Swaps in a Minibinder Against Transcription Factor Pcc1

The target was transcription factor Pcc1 from Mesangiospermae, or possibly one domain of it.

Target sequence: MAAAVASNLADKQTQWDFSCDLEVDFGSEENASIVHAALAVDKELQPDKVKRHMSISGGKLSVHFEAVEARFLRASFSAFTDILTLATKTIEEFGEGK

Starting binder sequence: QNRRRRRRRYRLEIRRKARLPNGLILDIRVSFTINRDEDAENFLAALKRLIRPFLAFLESLEGSEDELPAPFRGDGDEVFEVDIDDLV

Predicted complex (target, then binder):
């Protein structure tokens, strides 16, 4: 369990070797804000293993993940995409306010 | 041991545009980067599997018929035009 050994050294030795950058242009600030709000409810629970930074600018949502191990990135990204999928369906149905 | 060799970055880039039934166009860019020398290909393959359900969802929204070969879906060429050269 190498990850458990390095848990309290994440900033120094383990380093954030795994990262993901995601950008989605939702076409409007309203849509991006809806998605951002949905995603903000689900906060990352292990900040010493995964960091998430999220912002919106106009209609674009930008998200950055970094993790000390692939499994933590996988878990956080999987949860994120589940919520992103749901929020996108909501925008499709609700946001077709044209 | 000289550890500067971690400069080898392993990157997977995925770019997708999806046109939803309500006319909304999503422009999605995802980039996974691994700064670790070992087993990067295995990690990248796992990350590709992570994002596939989301991409499949977007494909289902756009056409709902068959997802081949959508103009901007790239039938794997767009999804897996990972710079394998960055993995070496």
């Amino acid at each position: 369990m190498a990850a458990a050994v390095a848990s309290n050294l994440a900033d120094k030795q383990t380093q954030w070797d795994f990262s993901c950058d995601l950008e989605v242009d939702f076409g409007s600030e309203e849509n991006a804000s809806i998605v951002h709000a949905a995603l903000a409810v689900d906060k990352e629970l292990q900040p010493d293993k995964v960091k998430r930074h999220m912002s919106i600018s106009g209609g674009k949502l930008s998200v950055h993940f970094e993790a000390v191990e692939a499994r933590f990135l996988r878990a956080s990204f999987s949860a994120f995409t589940d919520i992103l999928t749901l929020a996108t369906k909501t925008i499709e149905e609700f946001g077709e306010g044209k | 041991q000289n550890r500067r060799r971690r400069r080898r970055r392993y990157r997977l880039e995925i770019r997708r545009k999806a046109r939803l039934p309500n006319g909304l166009i999503l422009d999605i860019r995802v980039s996974f980067t691994i700064n670790r020398d070992e087993d990067a290909e295995n990690f990248l393959a796992a990350l590709k599997r992570l994002i596939r359900p989301f991409l499949a969802f977007l494909e289902s929204l756009e056409g709902s018929e068959d997802e081949l070969p959508a103009p901007f879906r790239g039938d794997g060429d767009e999804v897996f035009e990972v710079d394998i050269d960055d993995l070496v």

Every structure and effect reported here came from computational prediction, and none was measured.

1. The first variant combined F32H and R36K in the binder's second strand. F32 had rested against target C20 and F77, while R36 had touched target F18, formed salt bridges with D17 and E69, and hydrogen-bonded to the backbone of V68. The predicted verdict on binding was much worse. No reliable complex emerged, so the new contacts were unknown. Lysine kept the charge, which made the polar histidine at a hydrophobic site the likelier cause.

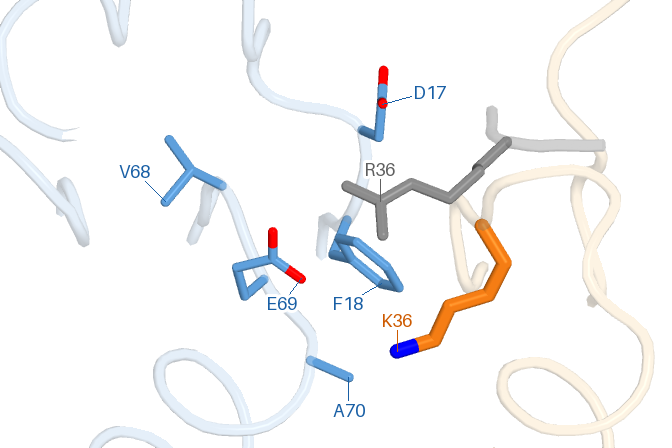
R36K laid onto the parent's pose near target D17, F18, V68, E69 and A70, with the old side chain gray, the new one orange and target residues blue. Each close-up shows one of several predicted models, with close polar atoms joined by dashes; the text goes by what most predictions agree on, which may be fewer bonds.

2. I25T changed a strand residue that grazed target D25 and F26, and L47S changed one in the binder's first helix that grazed target L73. This variant was expected to bind about as avidly as the parent sequence. T25 kept the same faint contacts, and S47 made no lasting one. Both sites were probably peripheral enough to accept a small polar group.

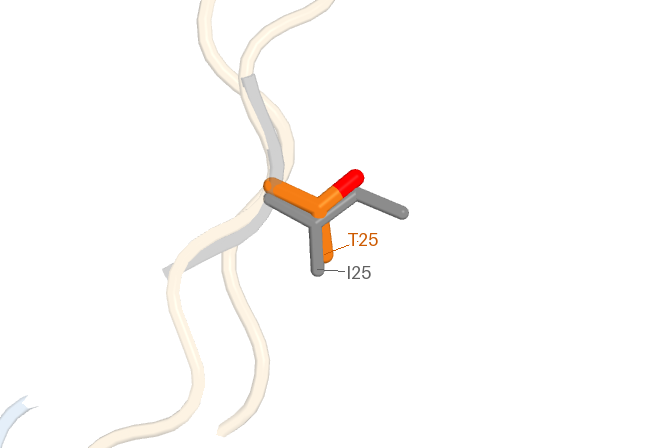
I25T, with no target residue near enough to be drawn.

3. L24F and L61Q replaced a strand leucine lightly touching target F26, G27, N31 and I91 and a helix leucine lightly touching target T88. The model indicated impaired binding. F24 lay against target N31, I91, G95 and G97, while Q61 lost touch with the target. The added contacts did not explain the decline, though the ring may have fitted awkwardly or the nonpolar surface of L61 may have been missed.

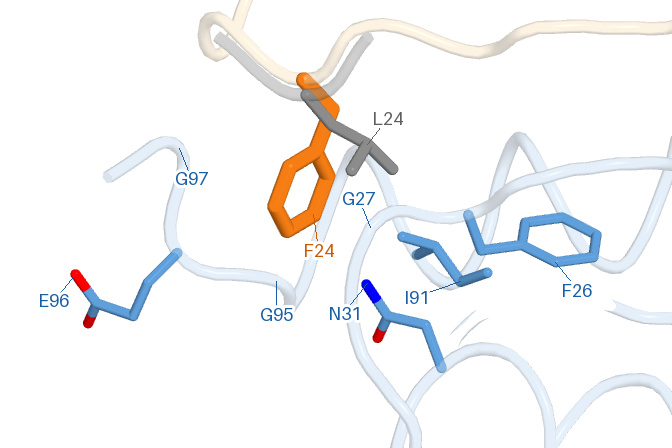
L24F among target F26, G27, N31, I91, G95, E96 and G97.

4. L26Q and R29D both fell in the second strand, where L26 had leaned on target F26 and R29 had paired its backbone with target E23. Predicted binding worsened sharply, and the binder could not be placed with confidence. Glutamine may have removed a hydrophobic anchor, while aspartate, a poor strand former, may also have been repelled by the target's acidic strand.

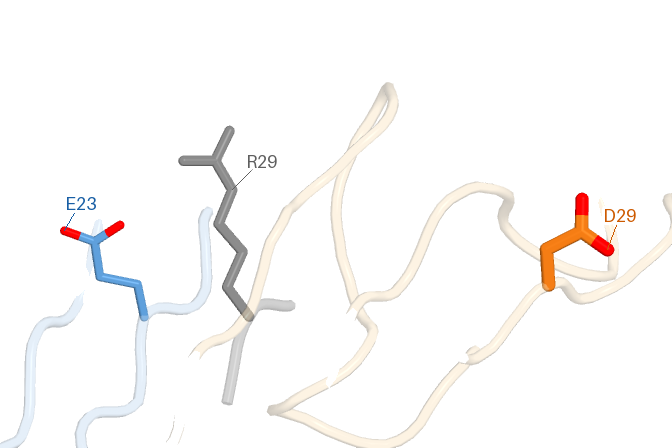
R29D laid onto the parent's pose beside target E23.

5. The next variant carried L20E and I34V. L20, in the binder's first strand, had brushed target T88 and E92, and I34, in the second, had rested on target F18. It was expected to bind less avidly than the parent sequence. The binder adopted a different pose, with E20 out of contact and V34 grazing target D25. Repulsion between the new glutamate and target E92 was a plausible cause, though the swaps were not separated.

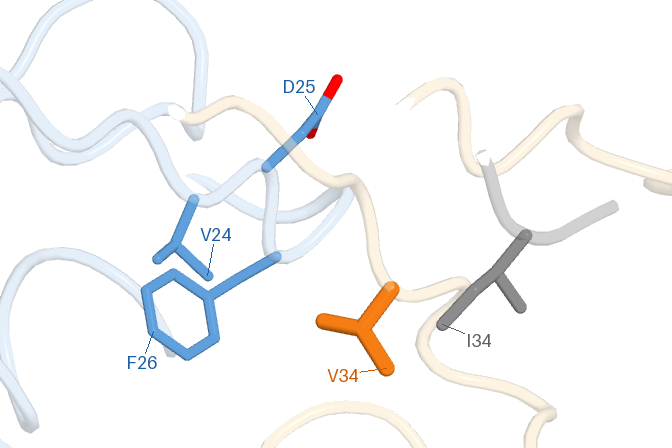
I34V near target V24, D25 and F26, with the old binder laid onto the new pose.

6. R36V removed the arginine that engaged target D17, F18, V68 and E69, and L47V shortened the leucine near target L73. The model indicated essentially unaltered binding. Neither valine held a contact with the target. The arginine's salt bridges therefore seemed dispensable, perhaps because water competes well for exposed charges, and this strengthened the suspicion against F32H in variant 1.

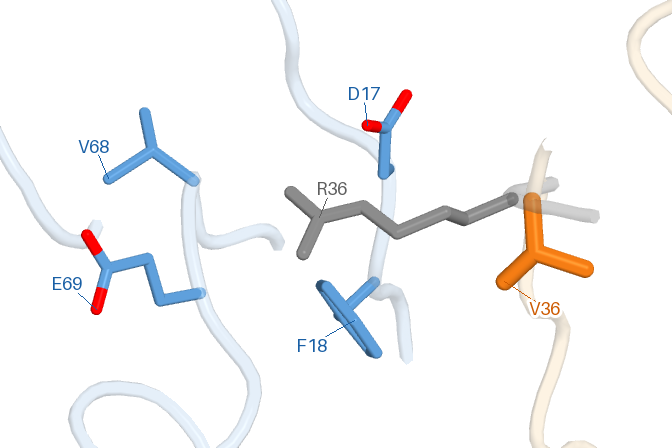
R36V near target D17, F18, V68 and E69.

7. I34A trimmed the strand residue on target F18, and I51D put an acid in place of a helix residue lying against target F77. The computed verdict was weaker binding. A34 still reached F18, but D51 no longer met the target. Binder R29 gained a salt bridge with target E23, and binder N22 lost its hydrogen bond to target E92. A charge beside the aromatic F77 was the likelier liability, since burying a carboxylate is costly.

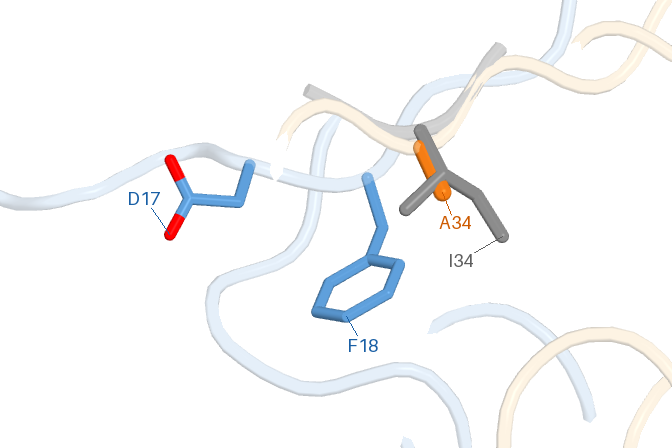
I34A beside target D17 and F18.

8. R6N altered a loop residue with no lasting target contact, while R29K and T33H altered strand residues whose backbones paired with target E23 and S19. The variant was predicted to bind about as well as the parent sequence. Both pairings survived, and binder L20 settled against target T88 as binder N22 let go of target E92. Because the pairings used main-chain atoms, these side chains probably had room to vary.

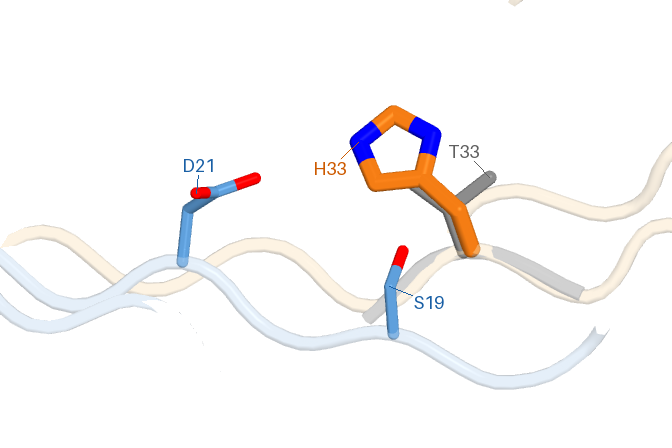
T33H beside target S19 and D21.

9. D27L and I28N changed neighbors in the second strand. D27 had made backbone hydrogen bonds with target D25, and I28 had rested against target V24. The model indicated severely impaired binding and gave no dependable arrangement of the chains. Side chains alternate between the faces of a strand, so the pair reversed the local pattern of polar and nonpolar groups, probably leaving asparagine where V24 needed a hydrophobic partner.

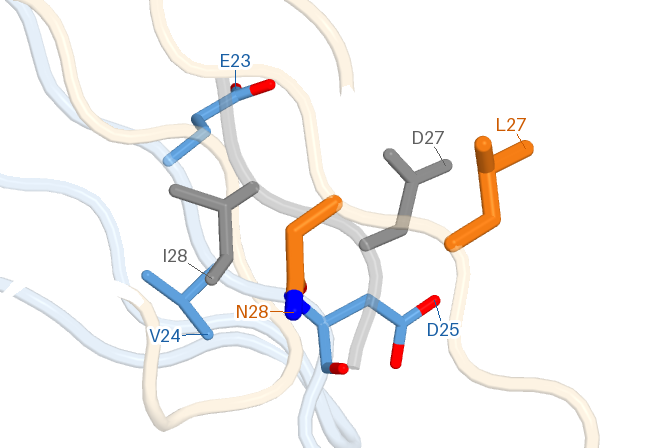
D27L and I28N laid onto the parent's pose along target E23, V24 and D25.

10. V30M lengthened a strand residue touching target L22 and F77, and T33F enlarged the one paired with target S19. Predicted binding held roughly steady. M30 kept both contacts and added target C20, F33 preserved the backbone pairing, and binder F54 reached target L22. The site around position 30 evidently accommodated a longer, flexible hydrophobic group without rewarding it.

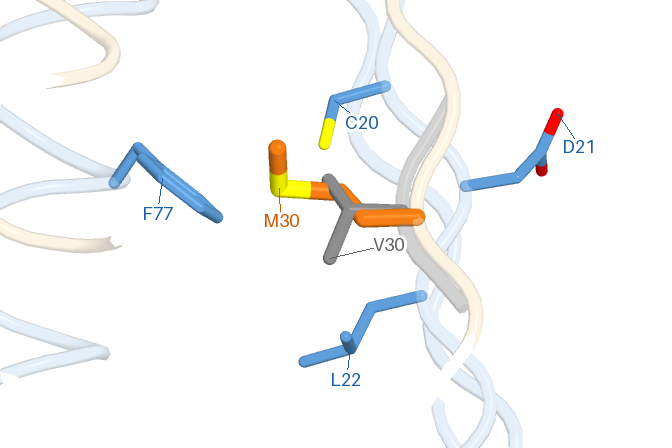
V30M among target C20, D21, L22 and F77.

11. I28V, V30E and F32Y altered three residues on one face of the strand, which had touched target V24, L22 with F77, and C20 with F77, respectively. This variant was expected to bind far less avidly than the parent sequence. The pose changed, and none of the three retained a contact. Glutamate in a hydrophobic groove was the most obvious mismatch, although the tyrosine hydroxyl and the shorter valine could have contributed.

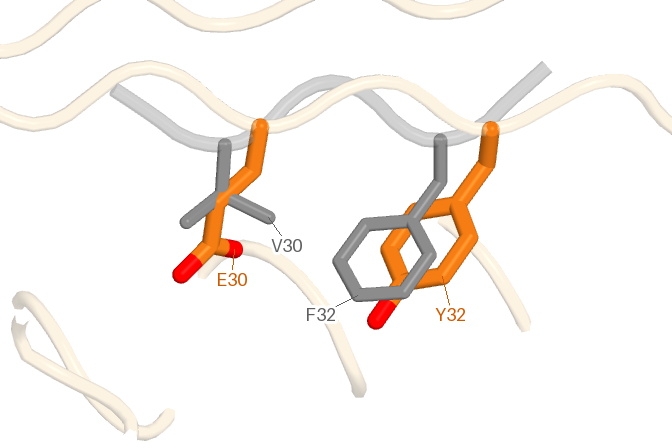
V30E and F32Y, with the old binder laid onto the new pose and no target residue close enough to draw.

12. A46E and P53L replaced two residues of the first helix, neither of which had consistently touched the target. The model indicated improved binding. E46 lay against target A70 and formed a salt bridge with R74, while L53 met target R74 and F77. Binder R49 also came against R74. Charge pairing, added hydrophobic cover and removal of a helix-disrupting proline could each have helped. Both swaps entered the parent sequence.

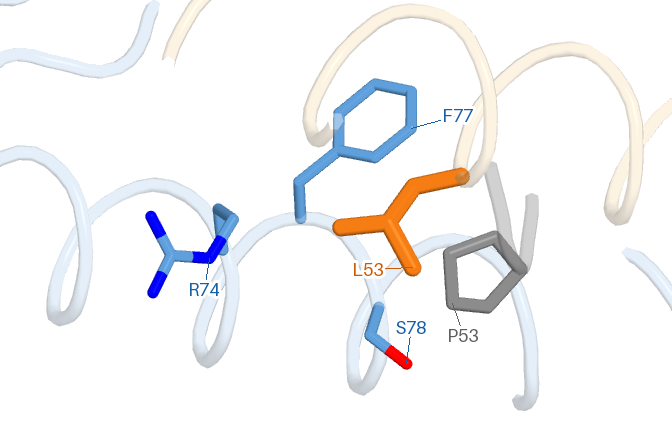
P53L near target R74, F77 and S78, with the old binder laid onto the new pose.

13. F43M changed a helix residue that had touched target F18 and A70 at the start but no longer did so consistently. E67G changed a noncontacting residue in the binder's third strand. The predicted verdict was stronger binding. M43 rested against target F18, while G67 stayed clear of the target. Flexible methionine may have fitted better than the rigid ring, but an indirect effect of glycine could not be excluded. Both swaps were carried forward.

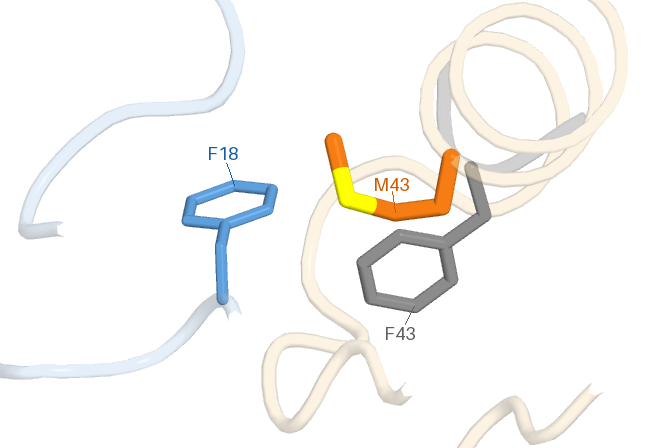
F43M beside target F18.

14. I25A and R29A shortened two strand residues. I25 had grazed target D25, and R29 had made both a backbone pairing and a salt bridge with target E23. The variant was expected to bind about as avidly as the parent sequence. A25 brushed target D25 and F26, and A29 kept the pairing without the salt bridge. As with lysine earlier, this suggested that position 29 did not need arginine.

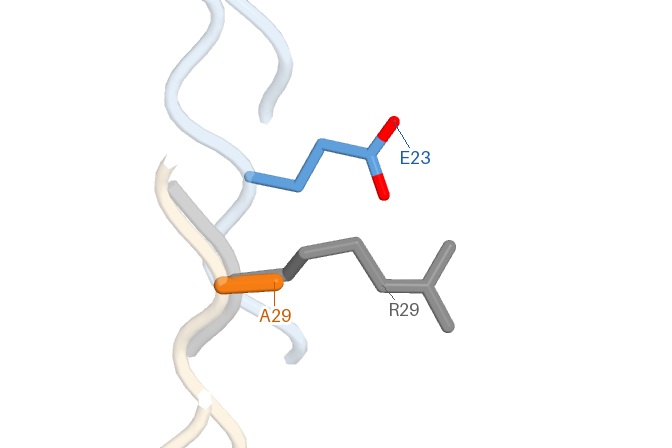
R29A beside target E23.

15. L50F and L53I changed helix leucines that had lain against target L73 and R74, and R74 and F77, respectively. Modelled binding was largely unaltered. I53 kept its partners, while F50 reached target C20 and F77, and binder F32 moved from those two residues to target L73. The rings seemed to have traded places within one hydrophobic cluster, with little net gain.

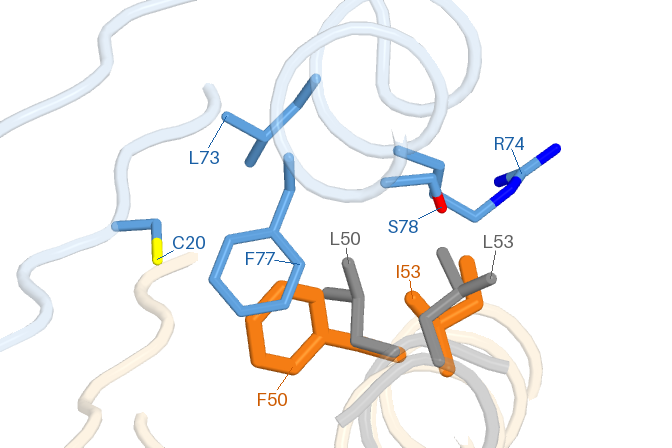
L53I and L50F among target C20, L73, R74, F77 and S78.

16. M43K replaced the helix residue on target F18, and L50W enlarged the one on target L73 and R74. The computed verdict was much weaker binding. K43 formed a salt bridge with target D17, and W50 touched target A70, L73 and R74, hydrogen-bonding to the A70 backbone. However, the pose shifted, and binder D27 and R29 lost their backbone pairings with target D25 and E23. Tryptophan's bulk or lysine's charge may have displaced the binder, at a cost that the new contacts did not repay.

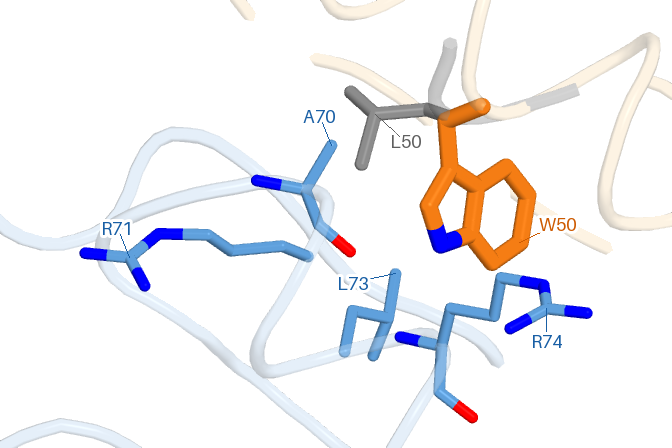
L50W near target A70, R71, L73 and R74, with the old binder laid onto the new pose.

17. N22R altered a loop residue touching target E92, V30A trimmed the strand residue on target L22 and F77, and L50D replaced the helix residue on target L73 and R74. The variant was predicted to bind far less avidly than the parent sequence. R22 hydrogen-bonded to the E92 backbone, but A30 only grazed target D21 and L22. D50 touched target R74 and hydrogen-bonded to S78, while binder R49 and L53 lost R74. Thinning the hydrophobic center and adding a charge to it probably outweighed the new polar bonds.

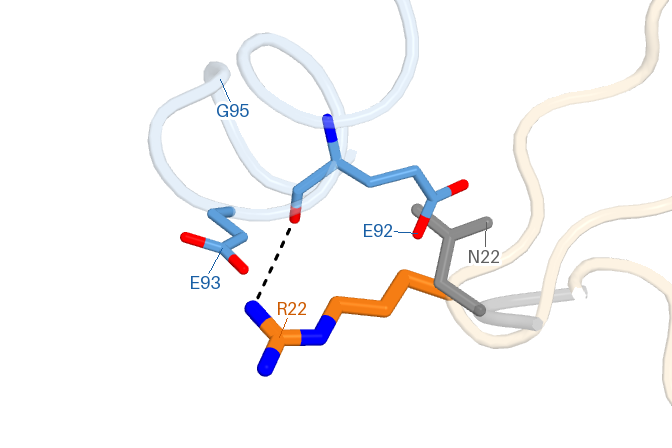
N22R near target E92, E93 and G95.

18. N22R, again at the loop touching target E92, was combined with R36V, which removed the contacts to target D17, F18, V68 and E69, and with P71R, at a noncontacting site in the binder's fourth strand. The model indicated improved binding. R22 lay against E92 and hydrogen-bonded to it through the main chain, while V36 and R71 made no lasting contact. Binder L24, N35 and S60 gained contacts with target E92, D17 and T85, respectively, though binder M43 left target F18. Arginine may have suited the acidic surroundings of E92, or losing the proline may have steadied the fold. All three swaps were kept, with none isolated as the cause.

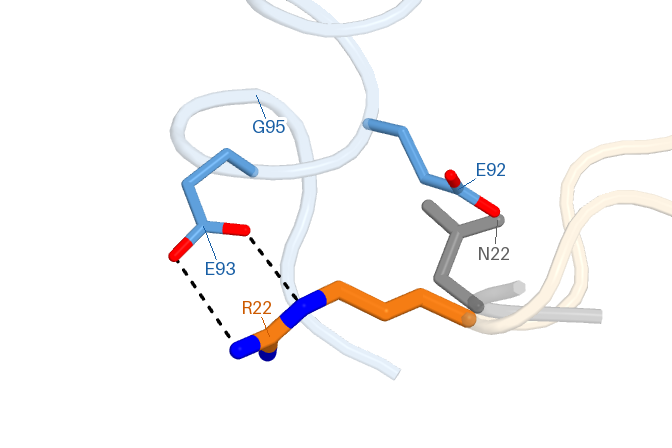
N22R alongside target E92, E93 and G95.

19. I34S changed the strand residue on target F18, and S60G changed a helix residue that hydrogen-bonded to target T85 and, through its backbone, to K89. Predicted binding stayed about level. S34 still touched F18, now joined by binder V36, and G60 kept the K89 bond but not the one to T85. Neither the bulk of isoleucine nor the hydroxyl of S60 appeared essential, and the parent sequence was retained.

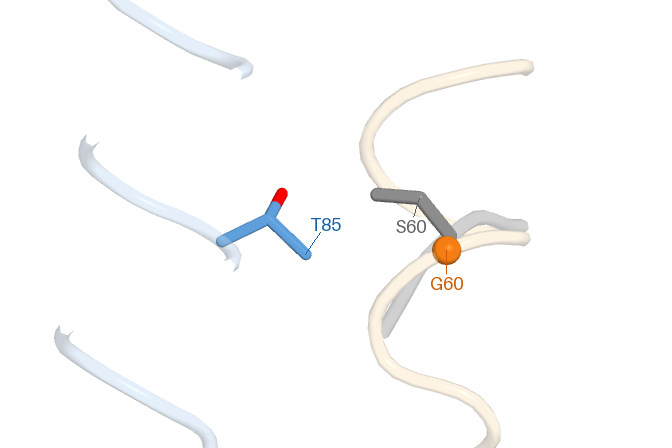
S60G beside target T85.

The best design was variant 18, which carried N22R, R36V, F43M, A46E, P53L, E67G and P71R. Its interface was modelled with confidence, and it was predicted to bind far better than the starting design.

Final binder sequence: QNRRRRRRRYRLEIRRKARLPRGLILDIRVSFTINVDEDAENMLAELKRLIRLFLAFLESLEGSEDGLPARFRGDGDEVFEVDIDDLV

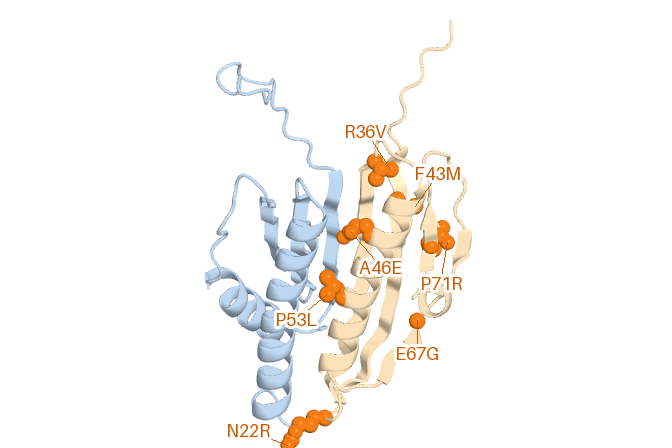
The whole final complex, with the target pale blue, the binder pale orange and side chains that differ from the start shown as orange spheres.

The predictions favored a binder that paired a strand with the target's strand and laid a helix against the target's helical face. Binder positions 27, 29, 31, 33 and 35 supplied backbone hydrogen bonds to target D25, E23, D21, S19 and D17, and side chains at 29 and 33 could vary considerably. The intervening binder residues L26, I28, V30 and F32 covered target F26, V24, L22, C20 and F77 and appeared to need hydrophobic side chains. Positions 34 and 36 were more forgiving.

In the binder's helix, the predictions favored leucine or a comparable hydrophobic group at 50 and 53, near target L73, R74 and F77, together with glutamate at 46 opposite R74 and methionine at 43. Binder F54, F57 and L61 extended the nonpolar contact from target F77 to T88, and arginine at 22 lay beside target E92.

Variants with acids at binder positions 20, 29, 30, 50 or 51, polar groups at 26, 28 or 32, or lysine at 43 with tryptophan at 50 all had weaker predicted binding. These swaps always came in combination, so individual blame remained an inference. Overall, the predictions favored intact strand pairing and a well-filled hydrophobic center over extra salt bridges or hydrogen bonds gained at their expense.